# An antibody Fv against the chaperone NapD

A histidine, set among small and aliphatic residues on a β-strand, is the most distinctive feature of this site on NapD from Burkholderiales. The starting Fv meets that strand, a neighbouring helix and the loop between them. Every structure and binding outcome described here is computed, and none has been tested by experiment.

Target sequence: MSEELHITSLVVHAVTSSVADVIETIAALPDAQVHGVDAARGKLVVTLEAATSGAILDQIELIRQARGVLTVAMVYQHTESLETLSTEINHVD

Starting Fv: VH: QVQLVQSGAEVKKPGASVKVSCKASGYTLTHSRIHWVRQAPGQGLEWMGRIVFNFGSTKYAPRLQDRVTMTRDTSTSTVYMELSSLRSEDTAVYYCARWNFYELSLDYWGQGTTVTVSS VL: DVVMTQSPLSLPVTLGQPASISCKSSQSLVGLFLFGELNWFQQRPGQSPRRLIYEVSKRASGVPDRFSGSGSGTDFTLKISRVEAEDVGVYYCMQRENFPLTFGQGTRLEIK

The two are predicted to dock like this:
């Protein structure tokens, strides 16, 4: 069965005093990566990875529910097949 | 006083495995991410992978992913890096390093563990 | 993988003189929303690497102000305004845009 990799980039806007708590929430996610933090403006750029779009949406909701988060905007989404290991350079083309 | 204290030097034969430990202290490890970086003699730094402490989830450098395993023991605040099927080119100093989520960089490094692979 | 290319690989410098190290990436390191995803590390002889510069130009805590970073896109520079004896070591750039994280080959700074 082929697996998929879902990759989603977010802009998170939070109350500036909550930025540390928001970073902790994001750090608790298994495959989240923070690409930038503007603590003075309360903005974070985050990438999530998961096997399903539902798992991505669950992670987005966890971030949205964090105290002090004002908005979470999805700014990029990509889905990728993980079939590369099943493809071999065989004989014959 | 963040500290990453690594296990001692190892001498191994080709084909064996090595498991290096990195004990972390002086901060809350729950969401910590520990990276492993190695340095062959006279060479530069090569990233090997990282582990998320609370979940044990890992990402490995593609070049090593068939041979490297990272685990952790939450009760001892320790992460482990195991490299199997050792070759002479695996001779290196192996470092653990902590990811800093505010700087987005590796802020504290262990003292390094020398692994020598010789026939 | 993102390839990081440093130049020069060896940099002899007279004490008190400036030094400049180039780091070039095989793809842009200015990610979404213009955050720079490049760090610099210093490794003194016999020591573990030490954080030096993060986010292209921000000095880590305890790093003297004679160190500065700059650059954008694919071209980045580390400068030391006045080299001191304690600056001897190897300097590495590292990209953090994507896994695997990758380092430049290193630039060995020596006092001549």
């Amino acid at each position: 069965m082929s697996e998929e990799l879902h990759i989603t980039s977010l802009v998170v806007h939070a109350v500036t005093s909550s930025v540390a708590d928001v970073i902790e929430t994001i750090a608790a996610l298994p495959d989240a990566q923070v690409h930038g933090v503007d603590a003075a403006r309360g903005k974070l750029v985050v990438t999530l990875e998961a096997a399903t779009s539902g798992a991505i949406l669950d992670q987005i909701e966890l971030i949205r529910q964090a105290r002090g988060v004002l908005t979470v905007a999805m700014v990029y989404q990509h889905t990728e097949s993980l079939e590369t290991l099943s493809t071999e350079i065989n004989h014959v083309d | 006083q963040v500290q990453l204290v690594q296990s001692g030097a190892e001498v191994k034969k080709p084909g064996a495995s090595v498991k290096v430990s990195c004990k972390a202290s002086g901060y809350t490890l729950t969401h910590s991410r520990i990276h492993w970086v190695r340095q062959a003699p006279g060479q530069g730094l090569e990233w090997m992978g990282r582990i998320v402490f609370n979940f044990g989830s890992t990402k490995y450098a593609p070049r090593l992913q068939d041979r490297v395993t990272m685990t952790r023991d939450t009760s001892t605040s320790t992460v482990y890096m195991e490299l199997s099927s050792l070759r002479s080119e695996d001779t290196a100093v192996y470092y653990c390093a902590r990811w800093n989520f505010y700087e987005l960089s590796l802020d504290y490094w262990g003292q390094g563990t020398t692994v020598t692979v010789s026939s | 993988d993102v390839v990081m290319t440093q130049s020069p690989l060896s940099l002899p410098v007279t004490l008190g003189q400036p030094a400049s190290i180039s780091c070039k990436s095989s793809q842009s390191l200015v990610g979404l929303f213009l955050f720079g995803e490049l760090n610099w590390f210093q490794q003194r002889p016999g020591q573990s690497p030490r954080r030096l510069i993060y986010e292209v130009s921000k000095r880590a805590s305890g790093v003297p102000d004679r160190f500065s970073g700059s650059g954008s896109g694919t071209d980045f520079t580390l400068k030391i305004s006045r080299v001191e004896a304690e600056d001897v070591g190897v300097y590495y750039c590292m990209q953090r845009e994507n896994f695997p994280l990758t380092f430049g080959q290193g630039t060995r700074l020596e006092i001549k």

Numbering is sequential along each chain. Binder residues carry VH or VL, and residues without a prefix belong to NapD. Each step is made on, and compared with, the working design, meaning the best variant so far.

## The P30 loop and the sheet face

Step 1. With VH R33→I, the binder is predicted to bind NapD far less avidly. The arginine hydrogen-bonds to the backbone of L29 and A32, just past the helix. Isoleucine has no polar group to replace those bonds, which may explain the loss, but the variant's placement is too uncertain to assign new contacts.

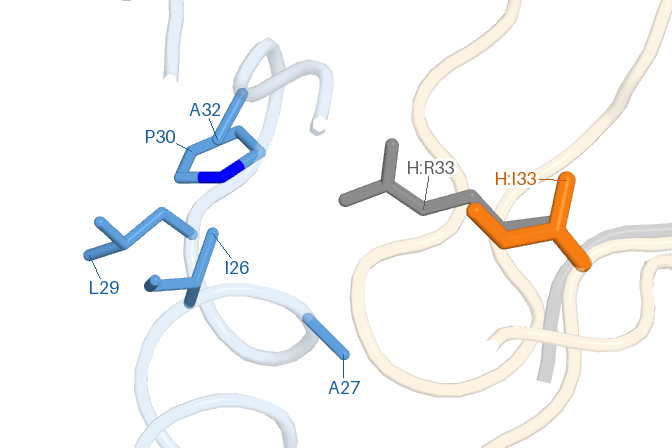
VH R33→I overlaid on the earlier pose, with the old side chain gray, the new one orange and NapD I26, A27, L29, P30 and A32 blue. Each close-up shows one of several predicted models, with close polar atoms joined by dashes; the text counts only contacts that most of the models share.

Step 2. VH S57→A + VL F33→W makes the modelled Fv bind better, and both edits are carried forward. The serine's hydrogen bond to the P30 backbone gives way to a glancing contact, and VH R50 loses its salt bridge with D31. Tryptophan rests on V11 and V45, as phenylalanine does. Its larger ring may cover this hydrophobic patch more fully, but neither edit can be credited alone.

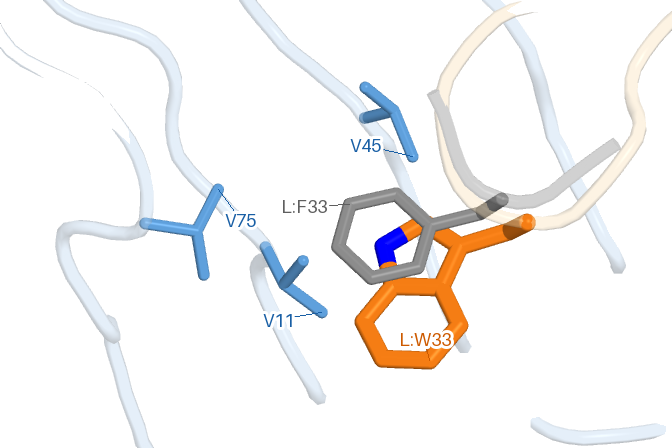
VL F33→W beside NapD V11, V45 and V75.

Step 3. For VH R33→I, now on this new background, predicted affinity goes up, and the edit joins the working design. Here arginine lies against A27 and bonds to the backbone of A27 and L29, whereas isoleucine only grazes A27. The Fv shifts: VH H31 leaves A27 and A28 to hydrogen-bond with D21 and E24, VH R50 bonds to the A27 backbone, and VH V52 leaves P30. The benefit probably comes from this new seating on the helix, which the preceding pair of edits appears to permit.

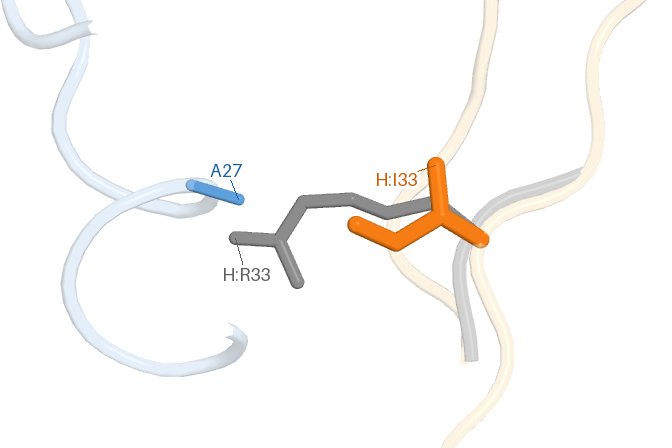
VH R33→I near NapD A27, with the old binder overlaid on the new pose.

## H35, the helix and Y76

Step 4. VL E37→H renders the binder far less potent in predicted binding. Glutamate lies against H35 and hydrogen-bonds to it. The incoming histidine stays in contact but bonds to the H35 backbone instead. A carboxylate is plausibly a much better partner for the target's imidazole than another imidazole is.

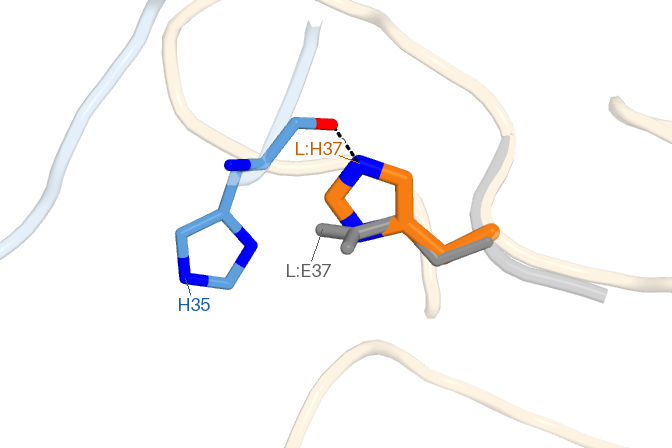
VL E37→H beside NapD H35.

Step 5. With VH F101→I, the Fv is expected to bind more avidly, and the edit is kept. Phenylalanine touches A20, I23 and E24 on the helix, while isoleucine retains only A20 and I23. VH Y102 also loses contact with V19. The contacts alone do not explain the gain, though a compact aliphatic side chain may fit this spot more comfortably.

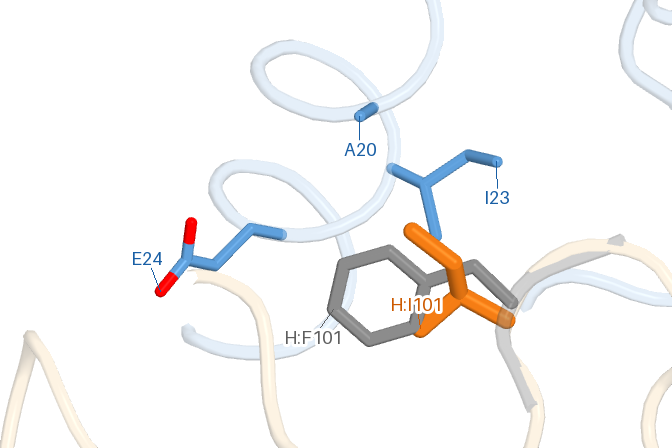
VH F101→I beside NapD A20, I23 and E24.

Step 6. VL L32→G makes the binder bind worse in the prediction. Leucine leans on Y76, whereas glycine holds no lasting contact, and the adjacent VL W33 comes away from V11. Either lost packing or a more flexible CDR-L1 could be responsible.

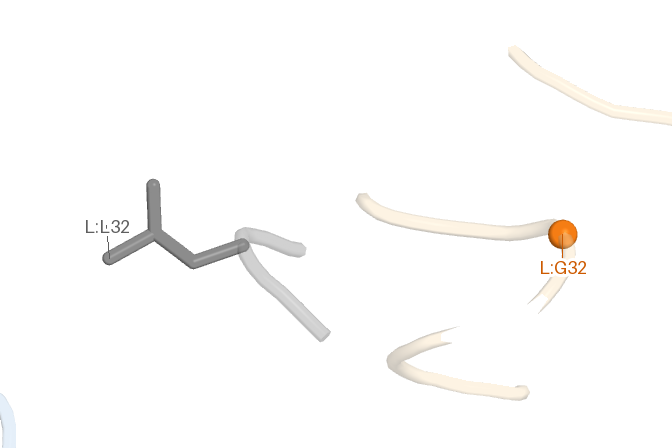
VL L32→G, with the old binder overlaid on the new pose and no NapD residue close enough to draw.

Step 7. For VL L32→A, computed affinity stays roughly level, and the working design keeps leucine. Alanine also gives up Y76, but no other contact is lost. The Y76 contact therefore seems dispensable, and glycine's penalty more likely reflects a loosened loop backbone.

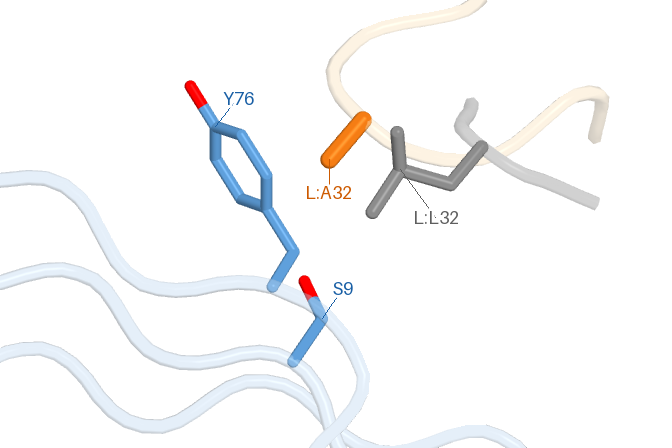
VL L32→A near NapD S9 and Y76, with the old binder overlaid on the new pose.

## E24 and the Q33–V37 strand

Step 8. VH N54→Y is predicted to leave the Fv a much less potent binder. Asparagine sits against E24 and hydrogen-bonds to it, while tyrosine finds no stable partner. The pose moves, separating VH V52 from E24 and VH Y102 from I23, and breaking the bond between VH H31 and D21. The ring is probably too bulky for a place that suits a short amide.

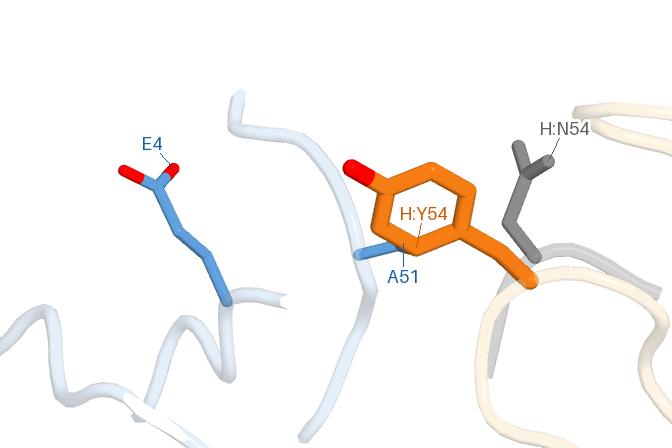
VH N54→Y with NapD E4 and A51, the old binder overlaid on the new pose.

Step 9. With VH L104→W, the modelled binder holds NapD far less avidly. Leucine lies along V34, H35, G36 and V37. Tryptophan leaves G36, reaches I23 and bonds to the V34 backbone. Elsewhere, VH H31 gains contact with E24 and VH K59 bonds to the A32 backbone, but VH Y102 loses I23 and VL E37 no longer nestles against H35. The indole may crowd its neighbours at a cost that the new contacts cannot repay.

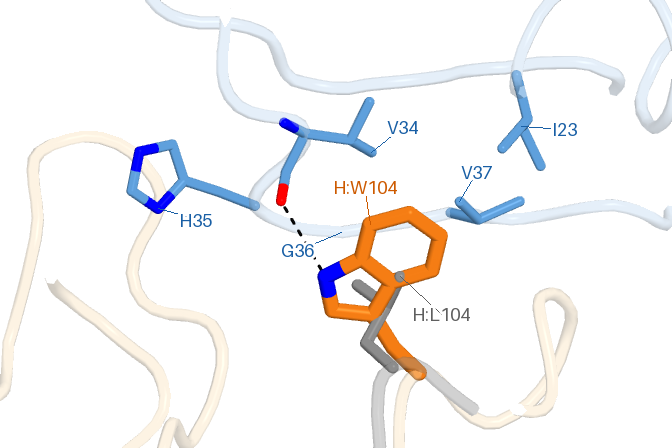
VH L104→W beside NapD I23 and V34 to V37.

Step 10. VH Y102→W makes predicted binding much worse. Tyrosine spans I23 and A39, whereas tryptophan keeps no consistent hold on the target. The Fv repositions, VH H31 loses its bond to D21, and VL E37 disengages from H35. As at VH position 104, CDR-H3 seems to lack room for a larger side chain.

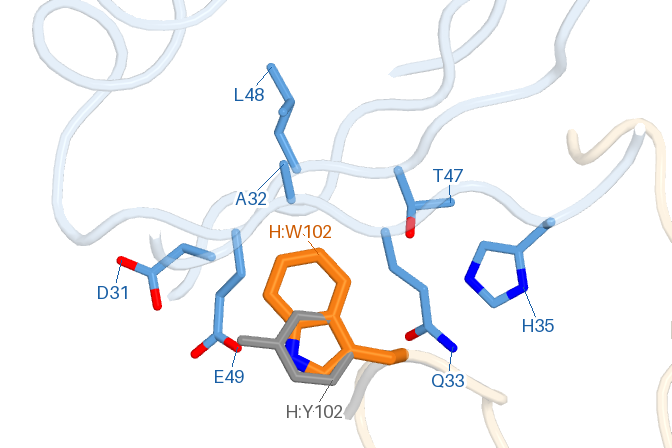
VH Y102→W with NapD D31 to Q33, H35 and T47 to E49, the old binder overlaid on the new pose.

Step 11. For VL E37→G, computed affinity goes down. Glycine forfeits both the hydrogen bond and the packing with H35, although VL E97 takes up both roles. This replacement carboxylate may be why glycine costs less than histidine does in step 4.

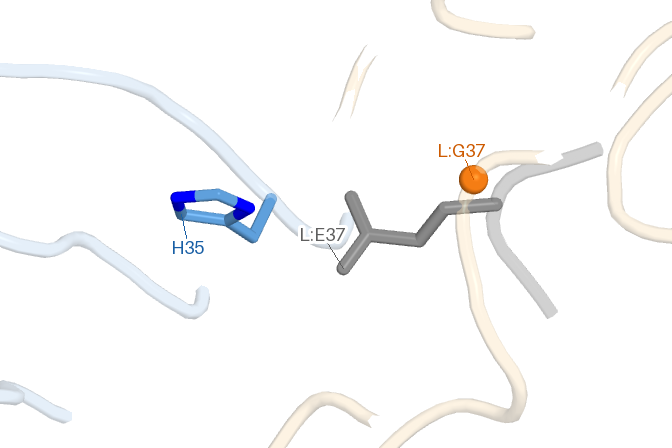
VL E37→G beside NapD H35.

Step 12. VH L104→E + VL R96→H renders the binder far less potent in modelled binding. Glutamate keeps H35 and G36, bonding to the latter's backbone, but loses leucine's contacts with V34 and V37. Histidine preserves the main-chain bond to Q33 but lacks arginine's bond to the H35 backbone. VH H31 gains E24 and VH K59 gains A32, while packing is lost between VH N54 and E24, VH Y102 and I23, and VL F35 and G36. A charge on a largely nonpolar surface and the missing arginine bond are both plausible causes, and the pair does not separate them.

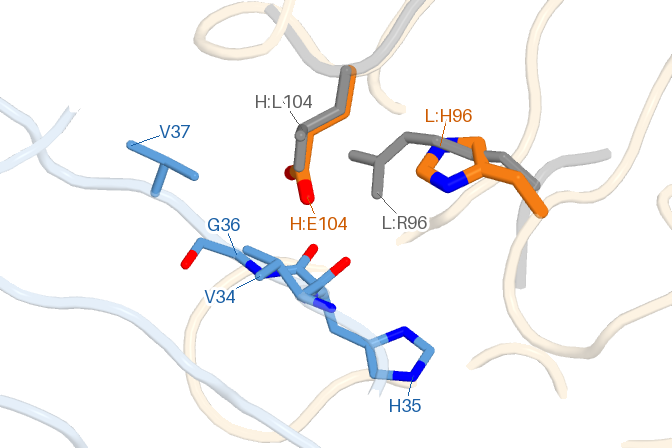
VH L104→E + VL R96→H along NapD V34 to V37.

## The V45 patch and the helix C-terminus

Step 13. With VL W33→I, the Fv is expected to bind about as before, and tryptophan stays. Tryptophan covers V11, V45 and V75, whereas isoleucine reaches only V45, and VL F35 slips off G36 and V45. The reduced coverage carries no evident cost, so a smaller hydrophobic residue may suffice on this background.

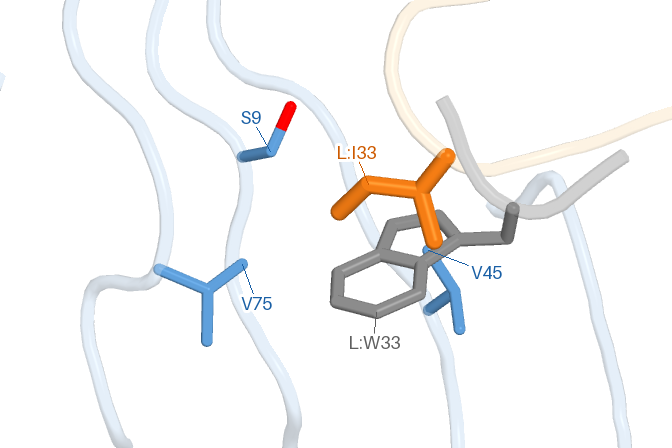
VL W33→I near NapD S9, V45 and V75, with the old binder overlaid on the new pose.

Step 14. VL V30→N makes essentially no difference to predicted binding and is not carried forward. Neither side chain has a persistent contact with NapD, which probably explains why a change in polarity is tolerated.

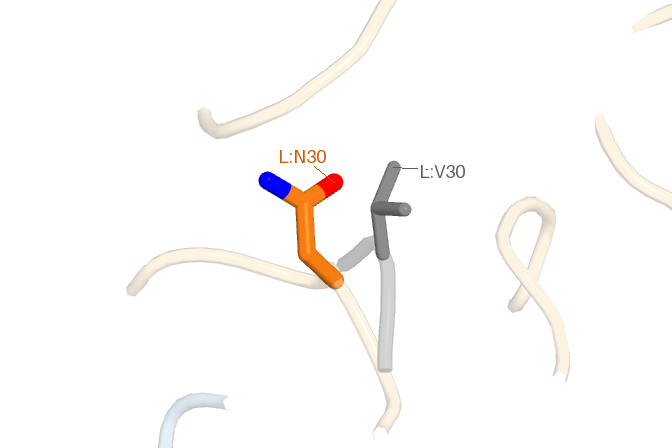
VL V30→N, with no NapD residue close enough to draw.

Step 15. For VH V52→K, modelled affinity is about flat, and valine is retained. Valine rests on E24 and A27. Lysine keeps A27 and bonds to the backbone of I26, A27, L29 and A32, where carbonyls around a helix end can suit an ammonium group. As the pose shifts, VH N54 engages A28, and VH H31 trades A20 and D21 for E24. The gains and losses appear to cancel.

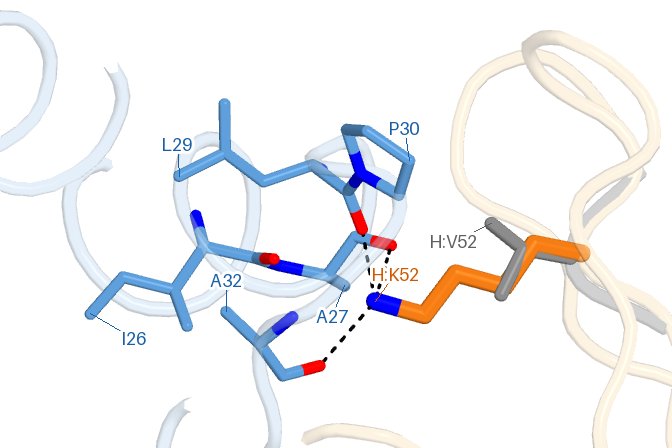
VH V52→K near NapD I26, A27, L29, P30 and A32, with the old binder overlaid on the new pose.

## The interface as a whole

The best design is that of step 5, carrying VH R33→I + VH S57→A + VH F101→I + VL F33→W. It is predicted to bind far better than the starting Fv, and its interface is modelled with confidence.

Final Fv: VH: QVQLVQSGAEVKKPGASVKVSCKASGYTLTHSIIHWVRQAPGQGLEWMGRIVFNFGATKYAPRLQDRVTMTRDTSTSTVYMELSSLRSEDTAVYYCARWNIYELSLDYWGQGTTVTVSS VL: DVVMTQSPLSLPVTLGQPASISCKSSQSLVGLWLFGELNWFQQRPGQSPRRLIYEVSKRASGVPDRFSGSGSGTDFTLKISRVEAEDVGVYYCMQRENFPLTFGQGTRLEIK

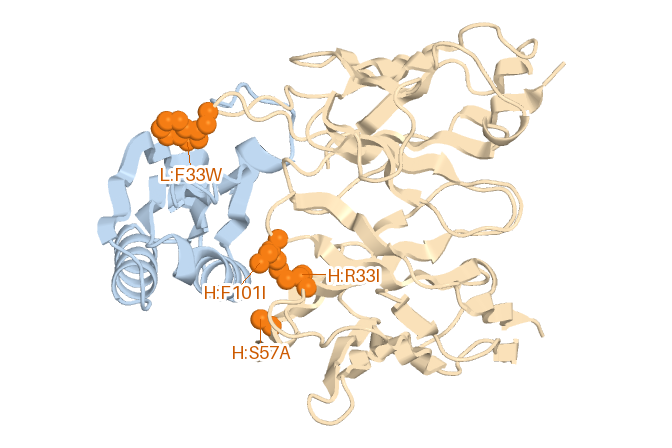
The final complex, with NapD pale blue, the Fv pale orange and the side chains that differ from the start as orange spheres.

Along the strand, the predictions favor a carboxylate at VL 37 facing H35 and a medium-sized aliphatic residue at VH 104. VL R96 bonds to the backbone there and is best retained, although it is never varied alone. Against the helix, they favor isoleucine at VH 101, tyrosine at VH 102 and a short polar side chain at VH 54, in a pose where VH H31 reaches D21. Isoleucine at VH 33 is favored only once VH A57 and VL W33 are present.

On the sheet face, either tryptophan or isoleucine serves at VL 33, and VL 30, VL 32 and VH 52 also allow some latitude. The predictions disfavor larger aromatic residues at VH 54, VH 102 and VH 104, histidine or glycine at VL 37, glycine at VL 32, and the pairing of VH E104 with VL H96.